Residue replacements in a nanobody against a Morus notabilis disease resistance protein

The target is a disease resistance protein from Morus notabilis, or possibly one domain of it: MPCLHSLKITKCHNLEKLPDFLQMTPLQNLSIKKSKILQRNVRKGTGKEWYKIFHVPNIQINKKYVQKNGVWIQKDESDDGETSSSE

The starting binder is a nanobody, numbered sequentially along its chain: QVQLVESGGGLVQAGGSLRLSCAASGRTSSINNMGWFRQAPGKEREFVAAIRWRGGDTYYADSVKGRFTISRDNAKNTVYLQMNSLKPEDTAVYYCAAYTYDYNPSGTVKYSLYWGQGTQVTVSS

All structures and binding effects described here are computed, and none is measured.

The first round changes the binder's leucine 113 to proline in CDR3, where the leucine rests against the target's Met24. Relative to the starting design, this weakens the predicted association. The variant cannot be placed reliably on the target. Proline probably reaches the methionine less well and may distort the backbone.

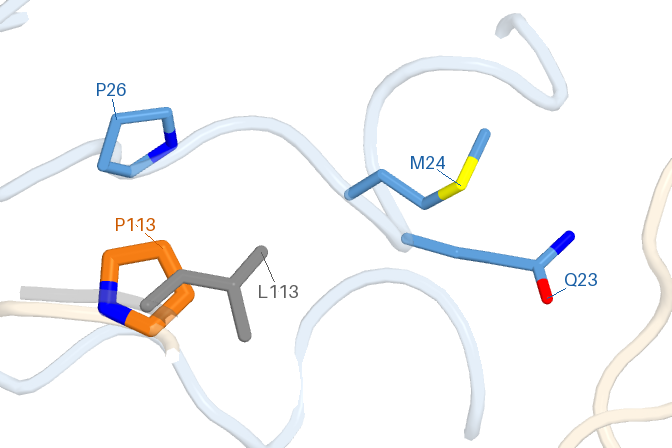
Leucine 113 to proline near target Gln23, Met24 and Pro26, with the old side chain gray, the new one orange and target residues blue. Here and below, any dashes link polar atoms that lie close in one sampled model; a bond that most other predictions lack is treated as absent in the text.

Round two changes tyrosine 59 to lysine in CDR2 and tyrosine 103 to proline in CDR3. The binder's Tyr59 lies against target Trp50 and Phe54, while its Tyr103 touches target Asn69 and hydrogen bonds to that residue's backbone. The pair is predicted to reduce affinity sharply, and no dependable binding mode emerges. A charge beside aromatic rings or a constrained loop could each be responsible.

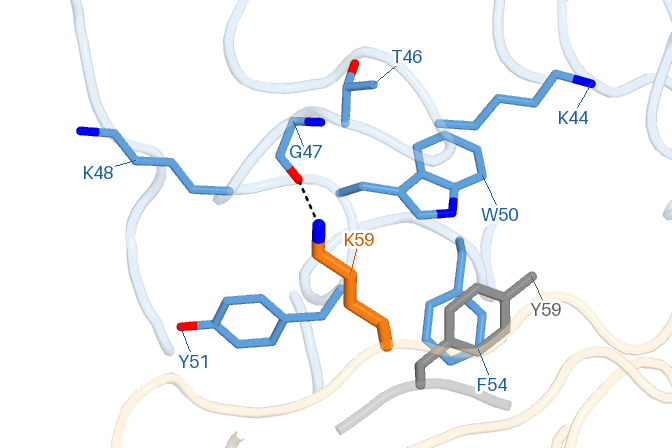
Tyrosine 59 to lysine near target Trp50, Tyr51 and Phe54.

Round three changes tyrosine 101 to aspartate. This CDR3 tyrosine hydrogen bonds to the backbone of target His55 and covers target Pro57 and Gly70. The computed effect on binding is unfavorable, and the variant's position is uncertain. A short, charged side chain probably cannot supply the ring's surface or reach.

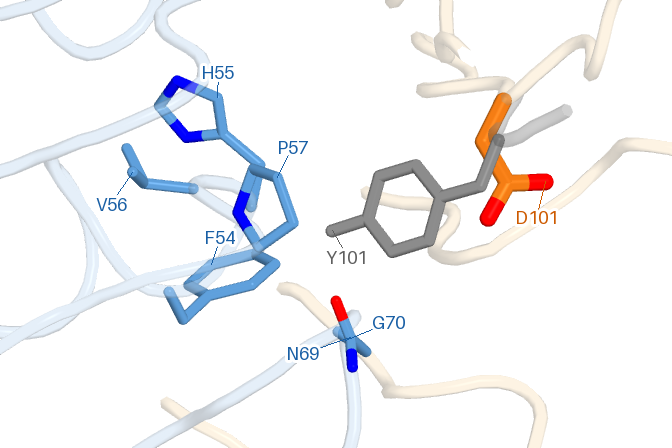
Tyrosine 101 to aspartate near target His55, Pro57 and Gly70.

Round four changes asparagine 33 to threonine in CDR1, where the asparagine touches target Phe54. The modelled association is essentially unaltered. Threonine keeps the contact, which suggests that the amide is not required.

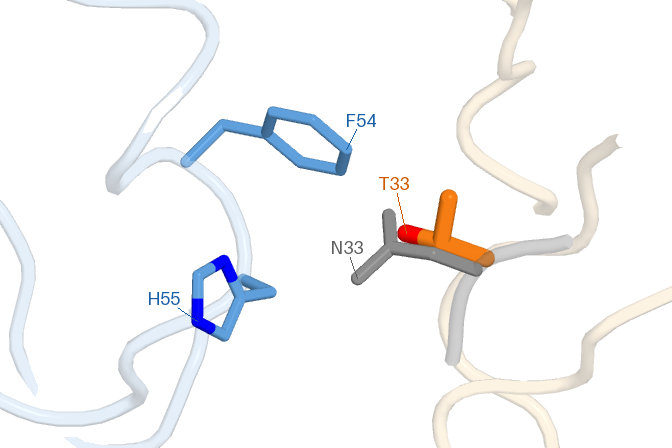
Asparagine 33 to threonine near target Phe54 and His55.

Round five changes tyrosine 111 to tryptophan in CDR3, where the tyrosine leans on target Pro26 and His55. The replacement is predicted to be affinity-neutral. Tryptophan keeps those neighbors, reaches target Thr25 and Pro57, and hydrogen bonds to the backbone of target Leu27. However, the binder's Arg52 loses its hydrogen bond to the backbone of target Phe54, so gains and losses may cancel.

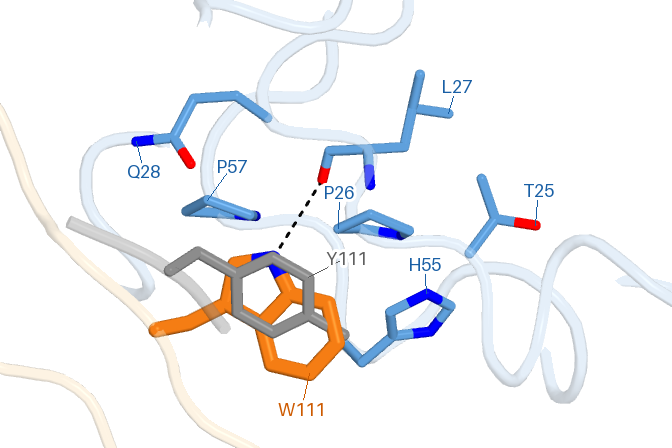
Tyrosine 111 to tryptophan near target Thr25, Pro26, Leu27, His55 and Pro57.

Round six changes asparagine 33 to aspartate, again at the contact with target Phe54. The computed effect is negligible. Aspartate still touches the ring, so this position appears to tolerate a negative charge.

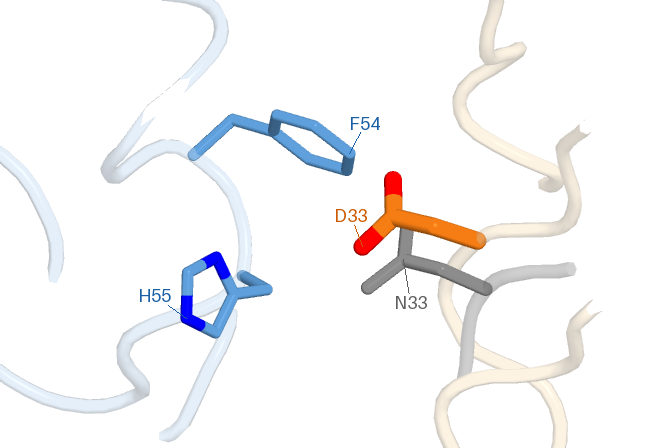
Asparagine 33 to aspartate near target Phe54 and His55.

Round seven combines asparagine 33 to aspartate with tyrosine 99 to glutamate. The binder's Asn33 touches target Phe54, and its Tyr99, in CDR3, sits against target His55. The predicted association becomes much weaker, with no trustworthy placement. Because the aspartate alone was tolerated, the glutamate is the likelier cause.

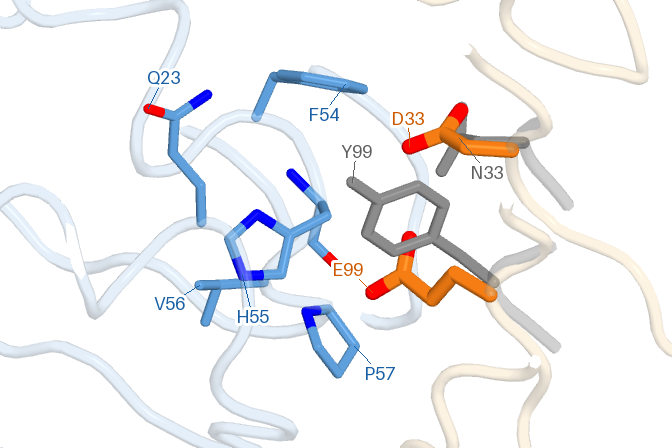
Tyrosine 99 to glutamate and asparagine 33 to aspartate, laid onto the earlier design's pose, near target Gln23, Phe54 and His55.

Round eight changes tyrosine 99 to asparagine, replacing the ring beside target His55 with a small neutral amide. This is predicted to be strongly affinity-reducing, and the binding mode is again unresolved. Since asparagine is uncharged, losing the ring seems costly in itself.

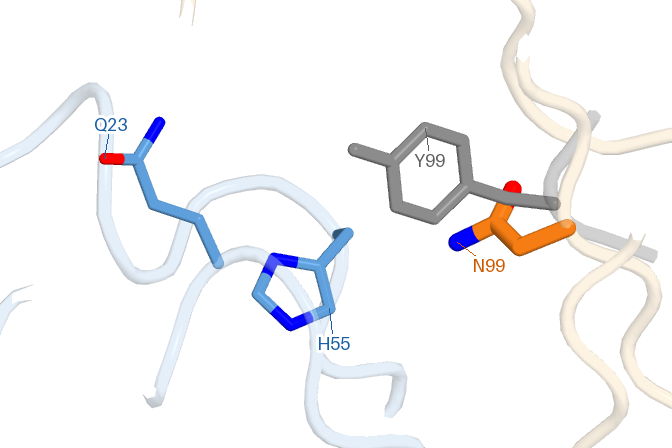
Tyrosine 99 to asparagine, laid onto the earlier design's pose, near target Gln23 and His55.

Round nine changes tyrosine 99 to histidine and tyrosine 103 to valine, at the contacts with target His55 and Asn69 respectively. The pair has no appreciable effect on computed binding. The new histidine stays against target His55, while valine makes no lasting contact. A smaller ring apparently serves at binder position 99, and Tyr103 looks dispensable here.

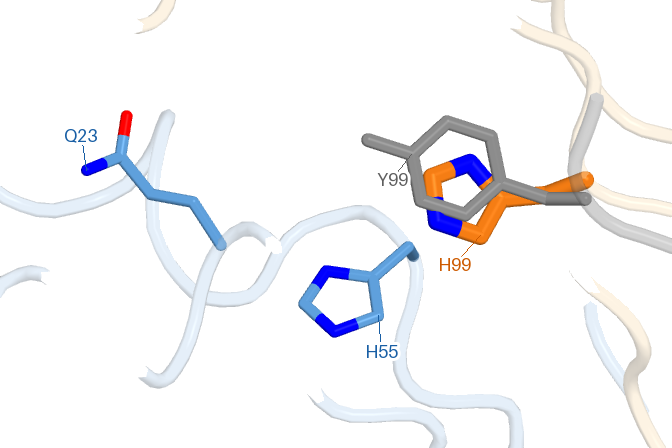
Tyrosine 99 to histidine near target Gln23 and His55.

Round ten changes tyrosine 99 to phenylalanine and tyrosine 111 to phenylalanine. Both tyrosines touch target His55, and the binder's Tyr111 also meets target Pro26. The modelled association stays about the same. The rings keep these contacts and Phe111 adds target Pro57, suggesting that neither hydroxyl is essential.

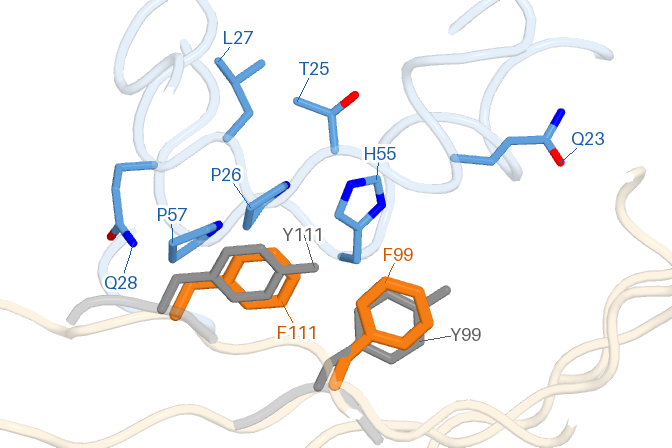
Tyrosine 111 to phenylalanine and tyrosine 99 to phenylalanine near target Pro26, His55 and Pro57.

Round eleven changes tyrosine 59 to phenylalanine and tyrosine 103 to lysine. The former rests on target Trp50 and Phe54, and the latter bonds to target Asn69. The predicted verdict is affinity-neutral. Phenylalanine lies against target Trp50 and Tyr51, while lysine finds no stable partner. The binder's Glu44 nears the like-charged target Asp20, and its Phe47, Tyr101 and Tyr111 each give up an interaction. These shifts do not explain why the prediction holds steady.

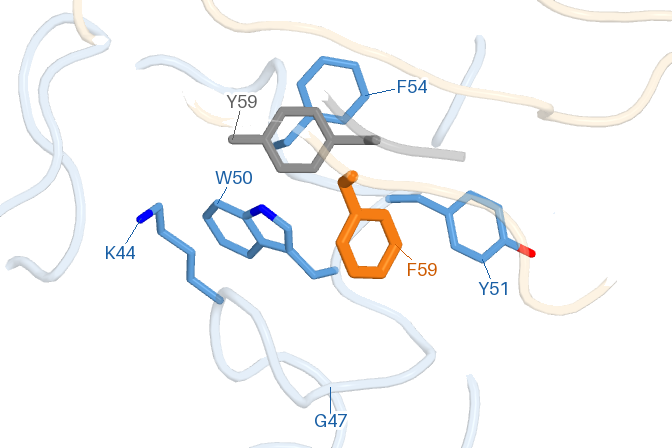
Tyrosine 59 to phenylalanine near target Trp50, Tyr51 and Phe54.

Round twelve changes tyrosine 111 to glycine, removing the side chain that meets target Pro26 and His55. The computed effect on binding is favorable, and this variant replaces the starting nanobody as the best design so far. The glycine backbone hydrogen bonds to target Gln28, the binder's Arg52 settles against target Phe54, and its Tyr101 settles against target His55. Removing the ring may permit a closer fit that the aromatic residues at this position did not.

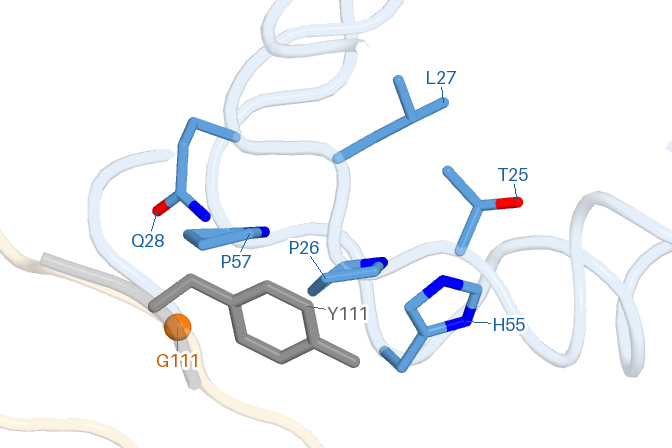
Tyrosine 111 to glycine near target Pro26, Gln28 and His55.

Round thirteen, with Gly111 carried forward, changes tyrosine 99 to glutamine. The tyrosine now hydrogen bonds to the backbone of target Gln23 as well as touching target His55. Relative to the best design so far, the predicted association weakens greatly, and no reliable complex is found. A flexible amide seems a poor substitute for a flat ring.

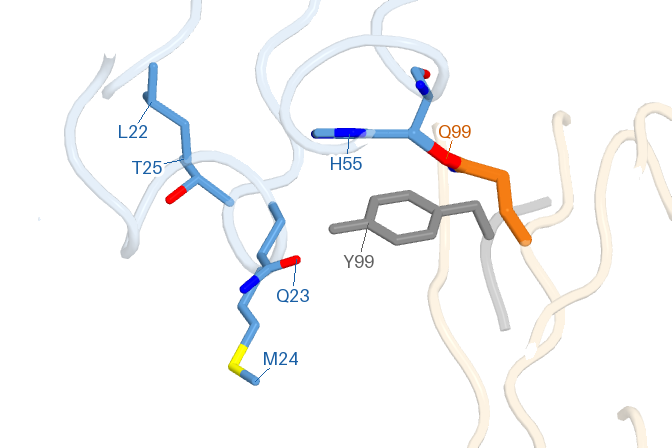
Tyrosine 99 to glutamine near target Gln23 and His55.

Round fourteen changes asparagine 33 to valine and glycine 107 to asparagine. The binder's Asn33 touches target Phe54, and its Gly107, in CDR3, just grazes target Asn69. Together they are predicted to lower affinity greatly. Both new residues keep those contacts, but the binder's Arg52 no longer rests on target Phe54. That hardly explains so large a drop, and neither replacement is tested alone.

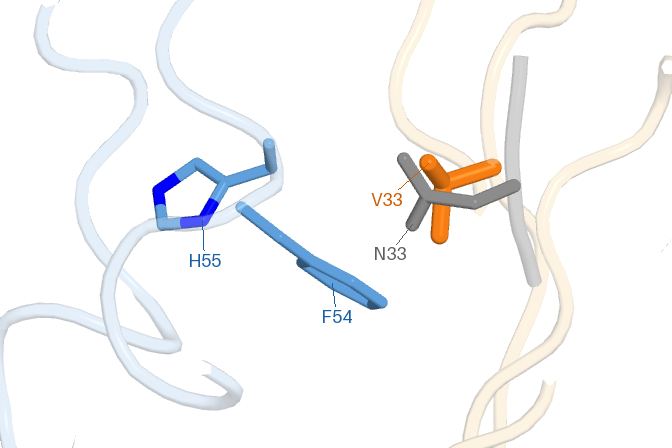
Asparagine 33 to valine near target Phe54 and His55.

Round fifteen tries tyrosine 99 to asparagine in the Gly111 design, where the tyrosine engages target Gln23 and His55. The computed effect is strongly unfavorable. Asparagine still touches His55 but lacks the bond to Gln23. The binder's Tyr101 gains a hydrogen bond to target Gln67, while its Arg52 loses the one to target Phe54. Merely touching the histidine appears insufficient without a ring.

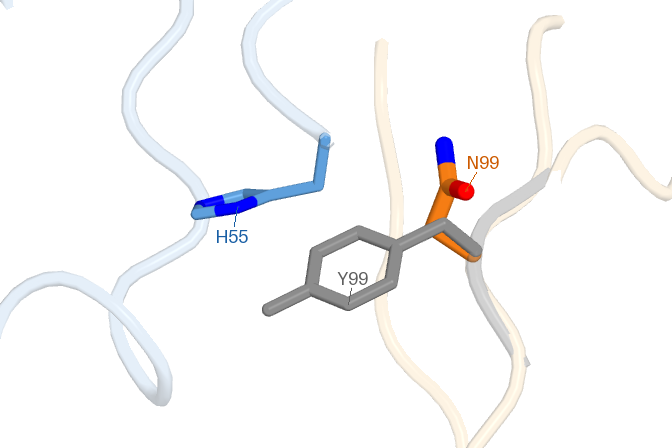
Tyrosine 99 to asparagine beside target His55, with the old binder laid onto the new pose.

Round sixteen changes aspartate 57 to asparagine in CDR2 and glycine 107 to arginine. In the best design so far, these residues only brush target Lys44 and Asn69 respectively. The modelled association weakens. The binder's Asn57 and Arg52 now meet target Trp72, Arg52 loses its hold on target Phe54, and Arg107 has no persistent partner. The cost could come from removing a negative charge near the lysine, from losing glycine's flexibility, or both.

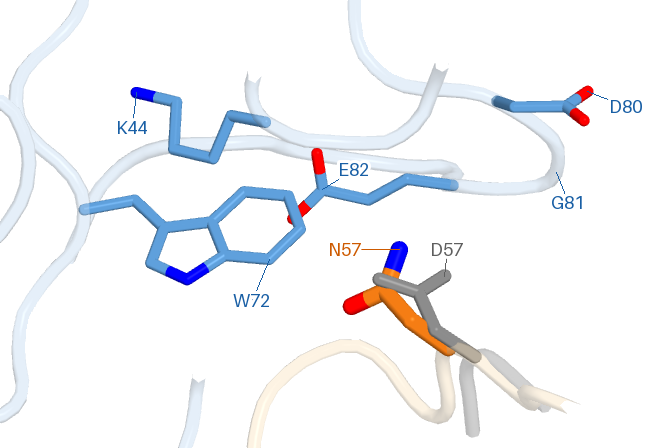
Aspartate 57 to asparagine near target Lys44 and Trp72.

Round seventeen changes arginine 52 to glycine in CDR2 and glycine 111 to asparagine. The arginine touches target Phe54 and bonds to its backbone, while the Gly111 backbone bonds to target Gln28. The pair is predicted to enhance affinity and becomes the best design so far.

The binder's Gly52 makes no sustained contact. Its Asn111 keeps the Gln28 bond, lies against target Pro26 and Pro57, and hydrogen bonds to the backbones of target Leu27 and His55. The binder's Tyr99 also reaches target Thr25 and Pro26, and its Leu113 reaches Pro26. A compact amide plausibly suits these exposed backbone groups, although the gain cannot be assigned to either replacement alone.

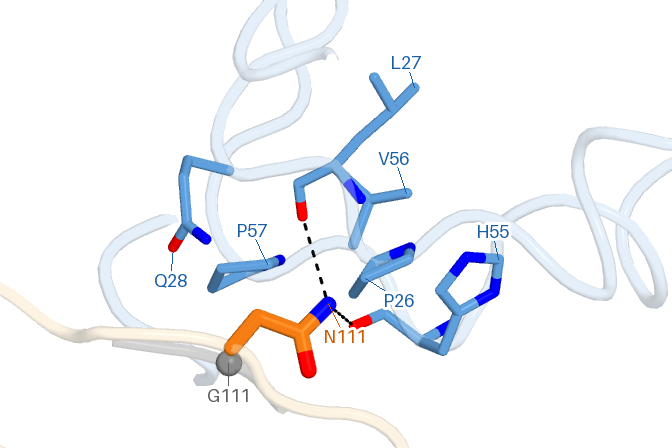
Glycine 111 to asparagine near target Pro26, Leu27, Gln28, His55 and Pro57.

Round eighteen keeps Gly52 and Asn111 and changes valine 109 to proline in CDR3, where the valine touches target Pro57 and Asn69. The computed effect is unfavorable. Proline retains both contacts, but the binder's Tyr103 no longer lies against Asn69, perhaps because the stiffer backbone shifts the loop.

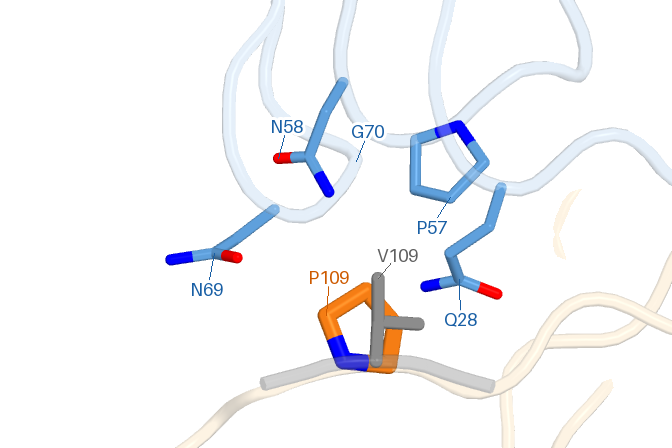
Valine 109 to proline near target Pro57 and Asn69.

The best design overall comes from round seventeen and differs from the start by arginine 52 to glycine and tyrosine 111 to asparagine. It is predicted to bind far better than the starting nanobody, with moderate confidence in the modelled interface.

Its sequence is: QVQLVESGGGLVQAGGSLRLSCAASGRTSSINNMGWFRQAPGKEREFVAAIGWRGGDTYYADSVKGRFTISRDNAKNTVYLQMNSLKPEDTAVYYCAAYTYDYNPSGTVKNSLYWGQGTQVTVSS

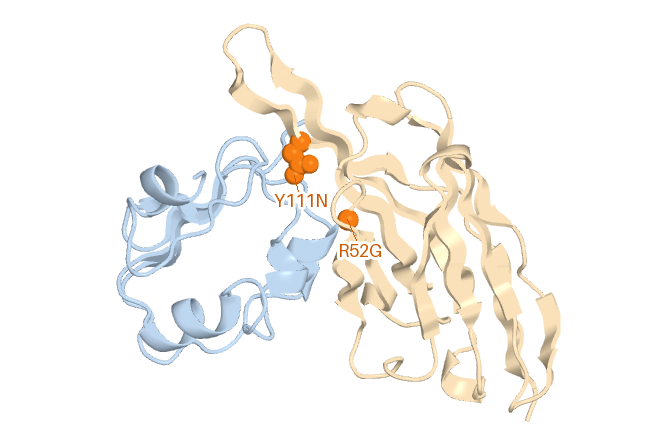
The final complex, with the target pale blue, the binder pale orange and side chains that differ from the start as orange spheres.

The predictions favor a binder whose CDR3 fits closely around the target's Pro26, His55 and Pro57. Binder position 99 needs a ring, with tyrosine retained and phenylalanine or histidine tolerated in paired replacements. Tyr101 is worth keeping for its surface and backbone hydrogen bond. Position 111 does best with a small residue that allows backbone hydrogen bonding, either glycine or, together with Gly52, asparagine.

Around this center, the favored design covers target Met24 with Leu113 and framework Phe37, Arg45 and Trp115. It meets the target's aromatic Trp50, Tyr51 and Phe54 with Tyr59, helped by Phe47, and forms a salt bridge from Asp57 to target Lys44. Binder position 33 accepts threonine or aspartate, and position 103 appears fairly permissive.

The predictions argue against glutamate, asparagine or glutamine at binder position 99, aspartate at 101, and proline at 109 or 113. They also suggest caution with the pairing of Lys59 and Pro103 and with replacing Gly107, although those changes were never isolated.